# Redesigning a nanobody against lysozyme

The target was lysozyme from Callosobruchus maculatus: MAAPDKTAFRALAVYVMIAMVMSQEADQKCLGCICEAVSGCDTSSKCEGDKCGPYRISPAYWADAGKPTVNGESPDGATAYTNCVSDKSCAGSAVKAYMAKYKKDCNGDGVIDCDDFILIHLFGGDACTEHKLPGAVESRYEKCMKG

The starting nanobody, numbered sequentially along its chain: QVQLQESGGGLVQAGGSLRLSCAASERDDSIKAVGWFRQGPGKEREFAAAIYLEVGIAYYADSVKGRFTISRDNDKNTVYLQMNSLKPDDTAVYYCAANRRGINFSSFDEEVYDYWGQGTQVTVSS

Computed backbone of the complex, before any changes:
Amino acid sequence: MAAPDKTAFRALAVYVMIAMVMSQEADQKCLGCICEAVSGCDTSSKCEGDKCGPYRISPAYWADAGKPTVNGESPDGATAYTNCVSDKSCAGSAVKAYMAKYKKDCNGDGVIDCDDFILIHLFGGDACTEHKLPGAVESRYEKCMKG
Amino acid sequence: QVQLQESGGGLVQAGGSLRLSCAASERDDSIKAVGWFRQGPGKEREFAAAIYLEVGIAYYADSVKGRFTISRDNDKNTVYLQMNSLKPDDTAVYYCAANRRGINFSSFDEEVYDYWGQGTQVTVSS
């Protein structure tokens, strides 16, 4: 009931940050393997239908992720969606925000990790338990995660 | 349960225009996109146009691009398809469909749509 010791408080904060990196966040390797799986991380990428950029993000996905923008651009501007999803950093922020909002154990293995995040990425947070990765996407994803 | 109802179909001469409406039976904020699909005589159903409701971004099949315009009126839960410069090849039953889930699928794909209307016939005479 005394005020927390500064040493113990720092140790707890470090432990929480380490645990978040290990179990609950879409880390940099996961983001890299998601974009590799869906587009080969093609930085010159265009749209495949209505999904655009290296992460193949749809307008609904971008909106659900909170409409992140580049260079302080208004999220309501005519180019806001296109500019963000085409920029690898902004698109990665959208993926992170989307995953923070919808993360759950999609494959039923008791752990929330990148295997779940790629399912959420493709199928949304509501339906991710109902689907498997398409074969080509799965092959690229698994190869990337092993490397 | 959301129900979709198309209206505005009918008979029109080539070169003419029609405006189709797709009305939802109730407001459903989870609906992310509305698409129009069409099935001509002896053909498989094909994508015509779609709109993402929150952001207002629209997509069109190459065969209708420049002639059809999809739009929304969120206050009335209605999506419209304005069809100009109609050709006999545009003759089809036109269906509207709604995607309720925030899925990162293409709006061109029939499989992403959860609700479908009954269809409205458009006939373009020469």

All structures and binding effects here were predicted by computer, not measured.

## Round 1: Val55→Arg and Phe105→Leu

We begin with two hydrophobic residues of the starting nanobody, our first reference. Val55, in CDR2, rested against lysozyme's Trp62, and Phe105, in CDR3, against its Phe123.

Together, the mutations were predicted to weaken binding greatly, and no reliable complex emerged. Burying a charge or losing an aromatic ring could have been responsible; we cannot separate the two.

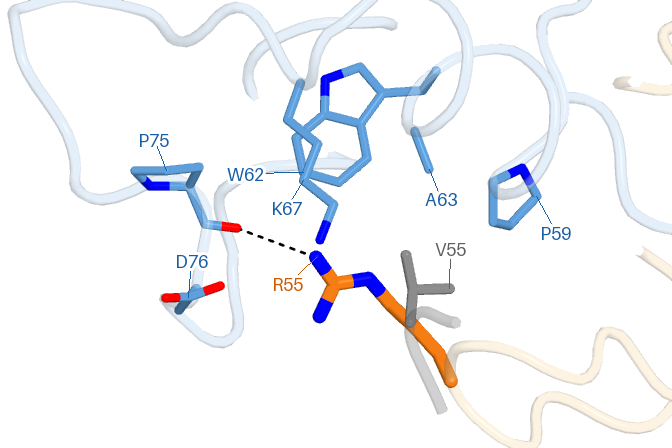
Val55→Arg near lysozyme's Trp62 and Lys67, with the old side chain gray, the new one orange and target residues blue. In every panel, a dashed line is a polar contact in that particular model; only those that persist from model to model count as bonds in the text.

## Round 2: Phe108→Met

Further along CDR3, Phe108 lay against the target's Gly49.

With methionine, the modelled interaction got stronger, and this design became the reference. Met108 touched the same glycine, so the contacts offer no explanation, though a flexible chain may have settled there more easily than a ring.

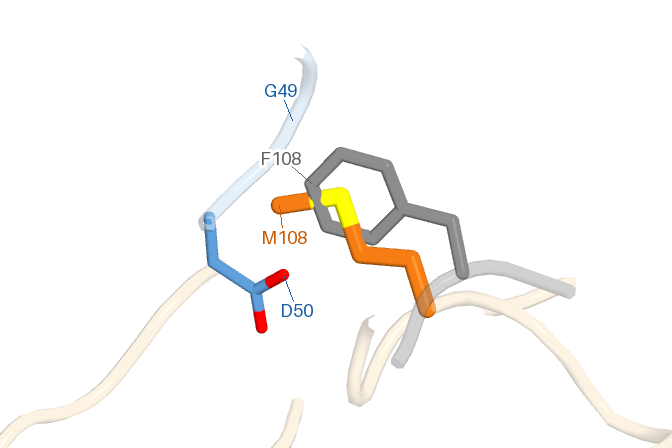
Phe108→Met beside the target's Gly49 and Asp50.

## Round 3: Ser107→Ala

Next door, Ser107 hydrogen-bonded to lysozyme's Asp50 through both backbone and side chain.

Predicted binding was essentially unchanged, so serine stayed. Alanine kept only the backbone bond, which suggests that the hydroxyl added little.

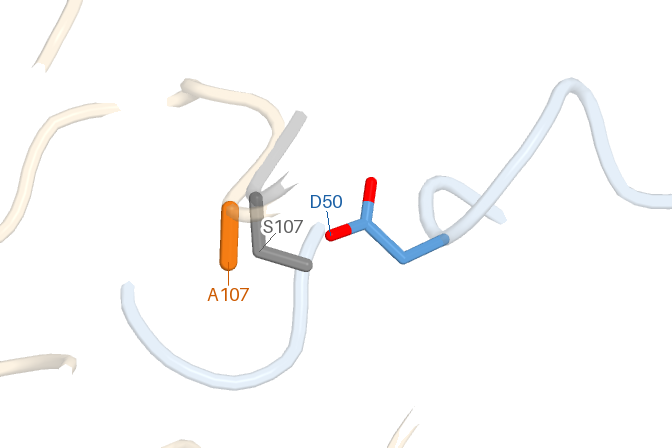
Ser107→Ala with the target's Asp50.

## Round 4: Tyr52→Trp and Asn104→Ala

Tyr52, in CDR2, hydrogen-bonded to the target's Asp50 and nestled against that residue, Pro59 and Ala60. Asn104, in CDR3, touched lysozyme's Tyr61 and bonded to its Arg56 backbone and to Ser58.

The modelled interaction got much weaker, with no dependable placement of the nanobody. Tryptophan is bulkier and lacks tyrosine's hydroxyl, while alanine has no side-chain hydrogen bonds to offer. Either change might have mattered.

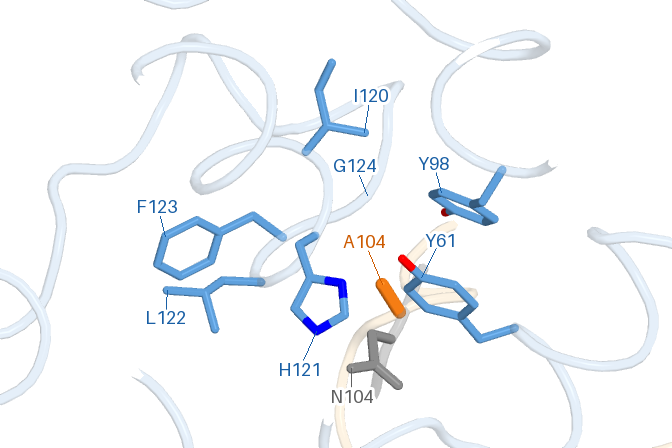
Asn104→Ala among the target's Tyr61, His121 and Leu122.

## Round 5: Lys32→Leu and Met108→Gly

In the reference, CDR1's Lys32 only grazed lysozyme's Ala60 and Asp64, while Met108 rested on its Gly49.

The pair made little difference to predicted binding and was dropped. Leu32 settled against the target's Ala60, Gly108 made no lasting contact, and the nanobody's Ser106 drew up against Asp50. Gains and losses may have cancelled.

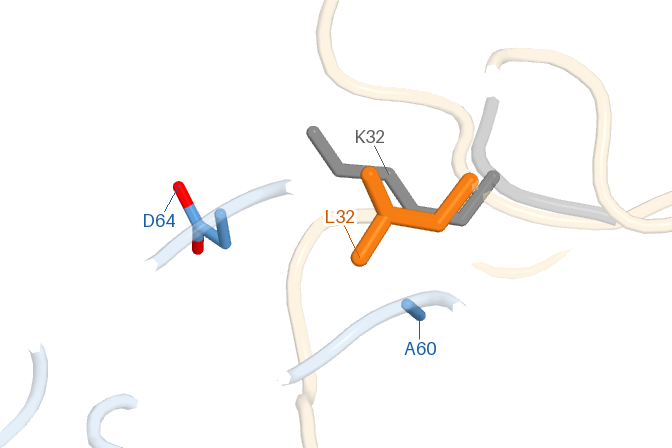
Lys32→Leu near the target's Ala60 and Asp64.

## Round 6: Tyr59→Lys and Phe105→Lys

Now consider two aromatic residues. CDR2's Tyr59 covered the target's Asp50 and Pro59, and Phe105 at this stage leaned on its Ala60.

The modelled interaction held about level, and the reference stood. Lys59 still reached Asp50, whereas Lys105 merely brushed the surface. The nanobody's Ile57 and Met108 lost packing, but its Lys32 gained some on the target's Ala60, Ala63 and Asp64. That trade, or positive charge near Asp50, may have offset the missing rings.

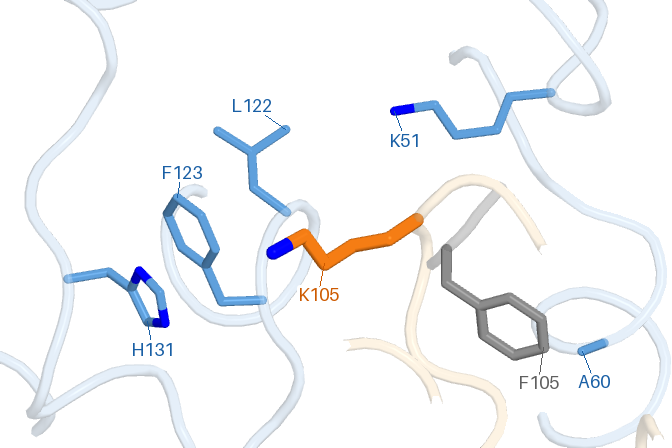
Phe105→Lys near the target's Lys51, Ala60 and Phe123.

## Round 7: Asn104→Thr

Here Asn104 changed alone. Recall that it bonded to lysozyme's Arg56 and Ser58 and touched Tyr61.

Threonine was predicted to weaken binding severely. No trustworthy complex remained to show why; we can infer only that the loop, as it then stood, accommodated this swap poorly.

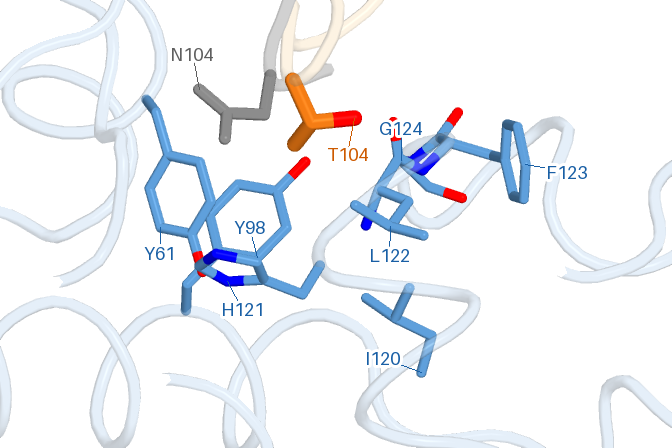
Asn104→Thr among the target's Tyr61, His121 and Leu122.

## Round 8: Ile103→Gly

The preceding CDR3 residue, Ile103, made only glancing contact with the target's Ser58, Tyr61, Tyr98, Phe123 and Gly124.

Removing its side chain was predicted to strengthen binding greatly, giving us a new reference. Glycine itself hardly touched lysozyme, but the backbone of the nanobody's Phe105 gained a hydrogen bond to the target's Ser58. Less bulk and more backbone freedom probably let the loop seat better.

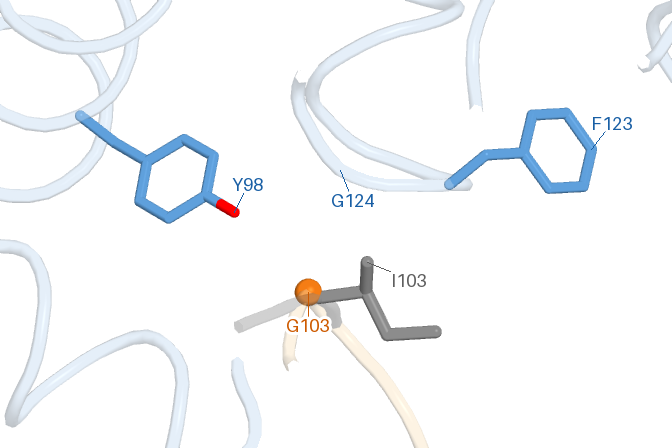
Ile103→Gly near the target's Tyr98, Phe123 and Gly124.

## Round 9: Tyr52→Gln

Back in CDR2, Tyr52 combined its hydrogen bond to lysozyme's Asp50 with packing against Asp50, Pro59 and Ala60.

The modelled interaction got weaker, so tyrosine remained. Glutamine preserved the hydrogen bond but packed only against Pro59. Although the nanobody's Val55 also reached that proline, its Ile57 let go of it, and its Glu54 lost a salt bridge to the target's Lys67. The ring apparently helped position the whole loop.

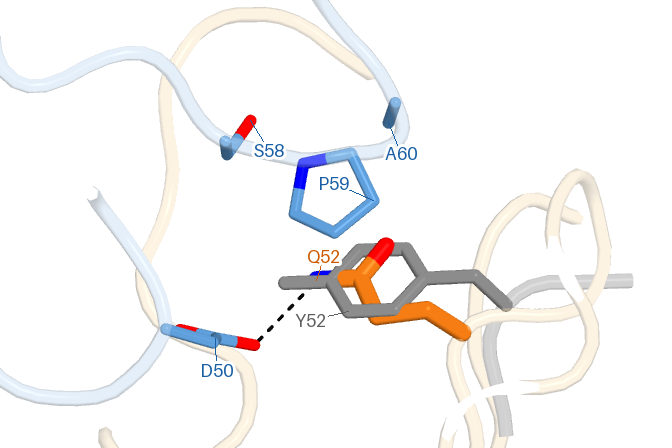
Tyr52→Gln with the target's Asp50, Pro59 and Ala60.

## Round 10: Ser107→Gly

Ser107 still held the target's Asp50 by both hydroxyl and backbone.

Glycine left predicted binding much as it was and was not adopted. As with alanine, the backbone bond survived, again suggesting that it was the useful part.

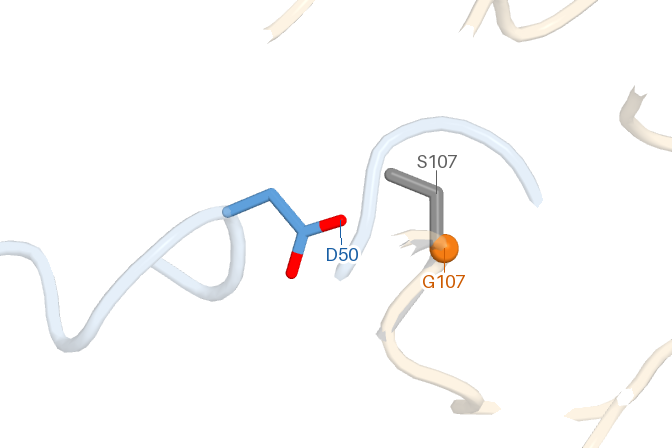
Ser107→Gly with the target's Asp50.

## Round 11: Tyr59→Trp

This mutation enlarged the ring that the nanobody's Tyr59 laid over lysozyme's Asp50 and Pro59.

We saw no real change in the modelled interaction and kept the reference. Tryptophan retained Asp50 and exchanged Pro59 for the target's Cys52 and Tyr81, while the nanobody's Val55 picked up Lys67. One broad contact seems to have replaced another.

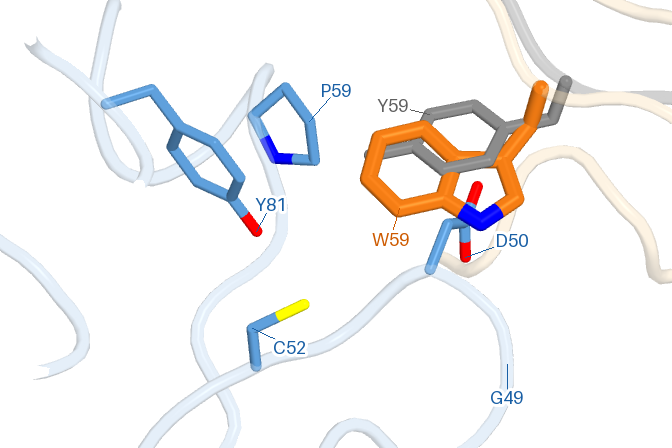
Tyr59→Trp among the target's Asp50, Cys52, Pro59 and Tyr81.

## Round 12: Asn104→Ser and Met108→Leu

By now Asn104 bonded to lysozyme's Lys51, Arg56, Ser58 and His121 and touched Tyr61. Met108 lay on the target's Gly49 and Asp50.

This combination was predicted to strengthen binding and became the reference. Leu108 kept methionine's contacts. Ser104 retained its bonds to Lys51 and His121, packed against Leu122 and paired backbone to backbone with His121 and Leu122.

The loop shifted around it. Gly103 bonded to the target's Tyr98, Phe105 left Ser58 and Ala60 for Phe123, and Ser107 lost its side-chain bond to Asp50. Closer backbone pairing is a plausible explanation, but neither mutation was tested alone.

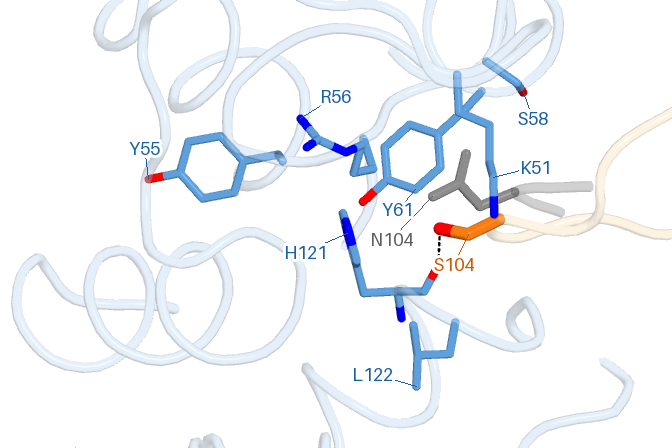
Asn104→Ser among the target's Lys51, His121 and Leu122.

## Round 13: Tyr59→Ile

We return to the nanobody's Tyr59, still spanning lysozyme's Asp50 and Pro59.

Isoleucine made the modelled interaction weaker and was set aside. It touched only Asp50. Lysine and tryptophan had also lost Pro59, but isoleucine offered neither the charge of one nor the breadth of the other, which may explain the difference.

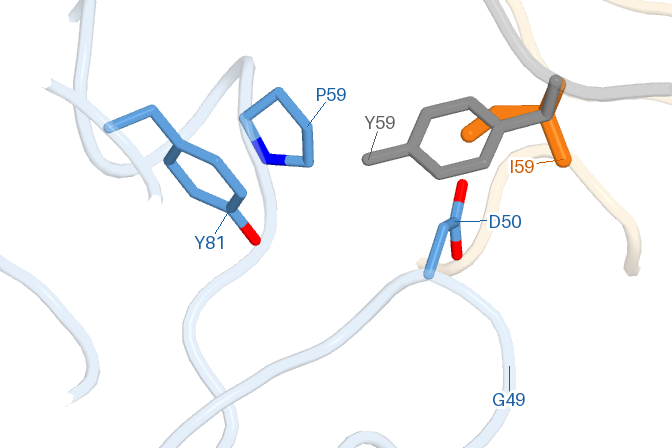
Tyr59→Ile near the target's Asp50 and Pro59.

## Round 14: Tyr59→Ser

This time a small polar side chain replaced the ring covering the target's Asp50 and Pro59.

Serine was predicted to weaken binding, and tyrosine stayed. Ser59 hydrogen-bonded to Asp50 but gave up the packing. Meanwhile, the nanobody's Ser104 shifted toward lysozyme's Arg56, Ser58 and Tyr61, losing bonds to Lys51, His121 and Leu122. The new bond at position 59 apparently could not make up for these losses.

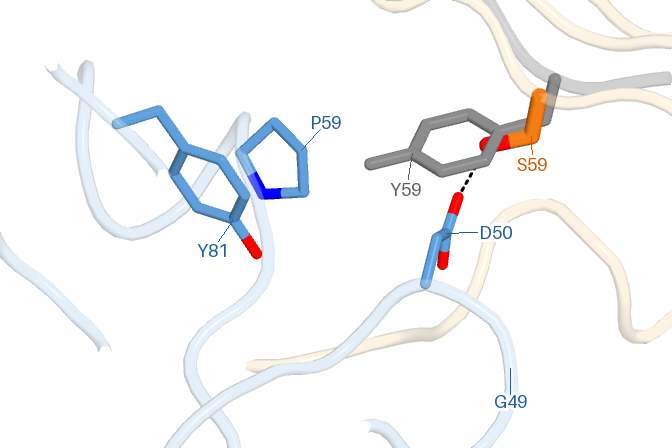
Tyr59→Ser near the target's Asp50 and Pro59.

## Round 15: Gly103→Asn

In the reference, Gly103 hydrogen-bonded through its backbone to the target's Tyr98.

With asparagine, the modelled interaction got far weaker, so glycine was retained. Asn103 looked well connected, bonding to lysozyme's Ser58 and Asp64 and packing against Ala60, Tyr61 and Tyr98. Yet its neighbor Ser104 lost the backbone pairing with the target's His121 and Leu122. A side chain here probably displaced the loop, costing more than its own contacts returned.

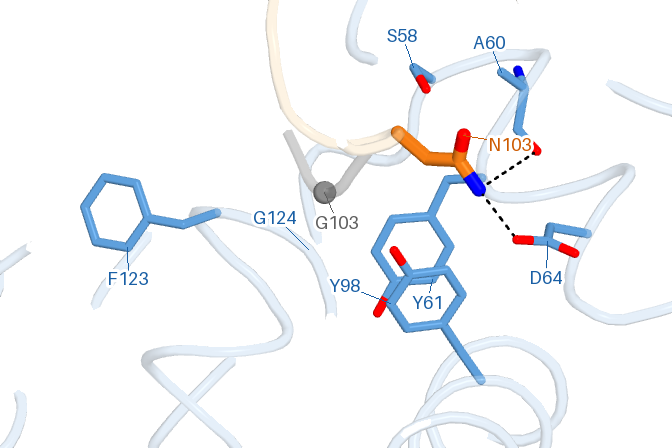
Gly103→Asn among the target's Ser58, Tyr61, Asp64 and Tyr98.

## Round 16: Ser106→Arg and Ser107→Arg

Both CDR3 serines hydrogen-bonded to lysozyme's Asp50, Ser106 by its side chain and Ser107 by its backbone.

The two arginines were predicted to weaken binding drastically, leaving no credible complex, and were discarded. Although arginine complements aspartate in charge, these long chains may have crowded the site or been repelled by the target's Lys51. We cannot say which mutation mattered more.

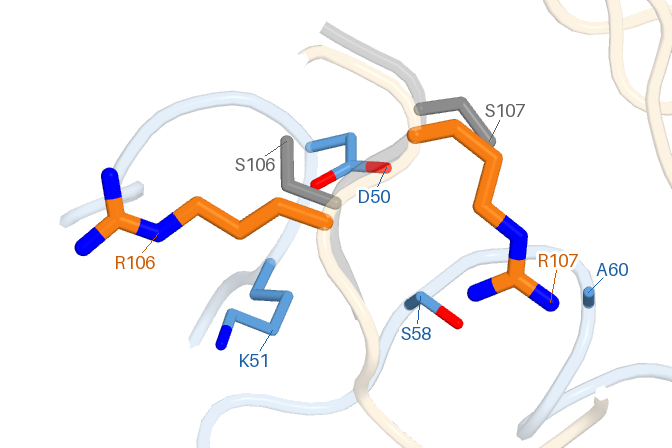
Ser106→Arg and Ser107→Arg near the target's Asp50 and Lys51.

## Round 17: Ser104→Val

Ser104's backbone bonded to the target's Lys51, His121 and Leu122. Its hydroxyl also reached the His121 backbone, and it packed against Leu122.

The modelled interaction was about as strong with valine, so the reference stood. Val104 kept the backbone bonds and replaced the hydroxyl's bond with packing on Tyr61 and His121, suggesting that the backbone mattered most. Similarly shaped threonine had fared very differently, but in a loop that still carried Ile103.

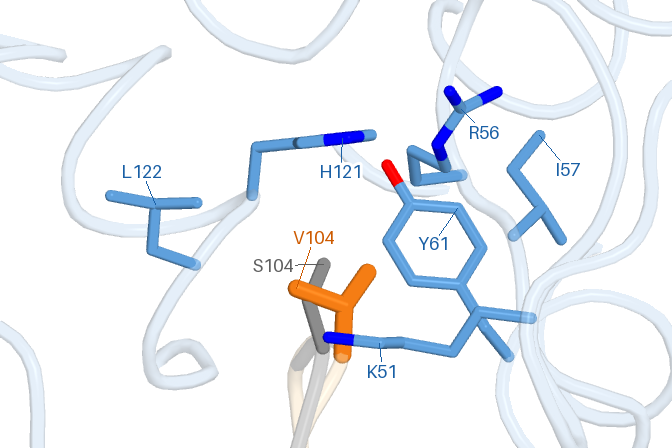
Ser104→Val among the target's Lys51, Tyr61, His121 and Leu122.

## What this lysozyme wants from a binder

The best design came from round 12 and was predicted to bind far more strongly than the start, with a confidently modelled interface. It carried Ile103→Gly, Asn104→Ser and Phe108→Leu, the last by way of methionine.

Its sequence was: QVQLQESGGGLVQAGGSLRLSCAASERDDSIKAVGWFRQGPGKEREFAAAIYLEVGIAYYADSVKGRFTISRDNDKNTVYLQMNSLKPDDTAVYYCAANRRGGSFSSLDEEVYDYWGQGTQVTVSS

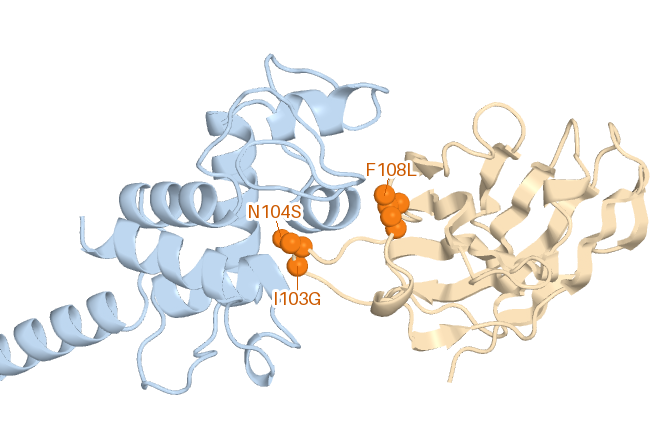
The final complex, with lysozyme pale blue, the nanobody pale orange and side chains differing from the start as orange spheres.

The predictions favored a CDR3 that brought its backbone close to lysozyme. That meant glycine at 103, bonded to the target's Tyr98, followed by a compact serine or valine pairing with its His121 and Leu122. Small residues at 106 and 107 suited the target's Asp50, with the hydroxyl at 107 dispensable. At 108, methionine was preferred to phenylalanine, and leucine made the same contacts.

In CDR2, the predictions favored tyrosine at 52 and a broad aromatic ring at 59, over the target's Asp50 and its surroundings. The final model also kept the nanobody's Val55, Ile57 and Phe105 on hydrophobic target residues, with salt bridges from its Lys32 and Glu54 to lysozyme's Asp64 and Lys67, though none of these was mutated alone.

The models argued against isoleucine or asparagine at 103, glutamine at 52, short side chains at 59, and paired arginines at 106 and 107. Above all, they favored preserving the fit of the loops over adding contacts at any single residue.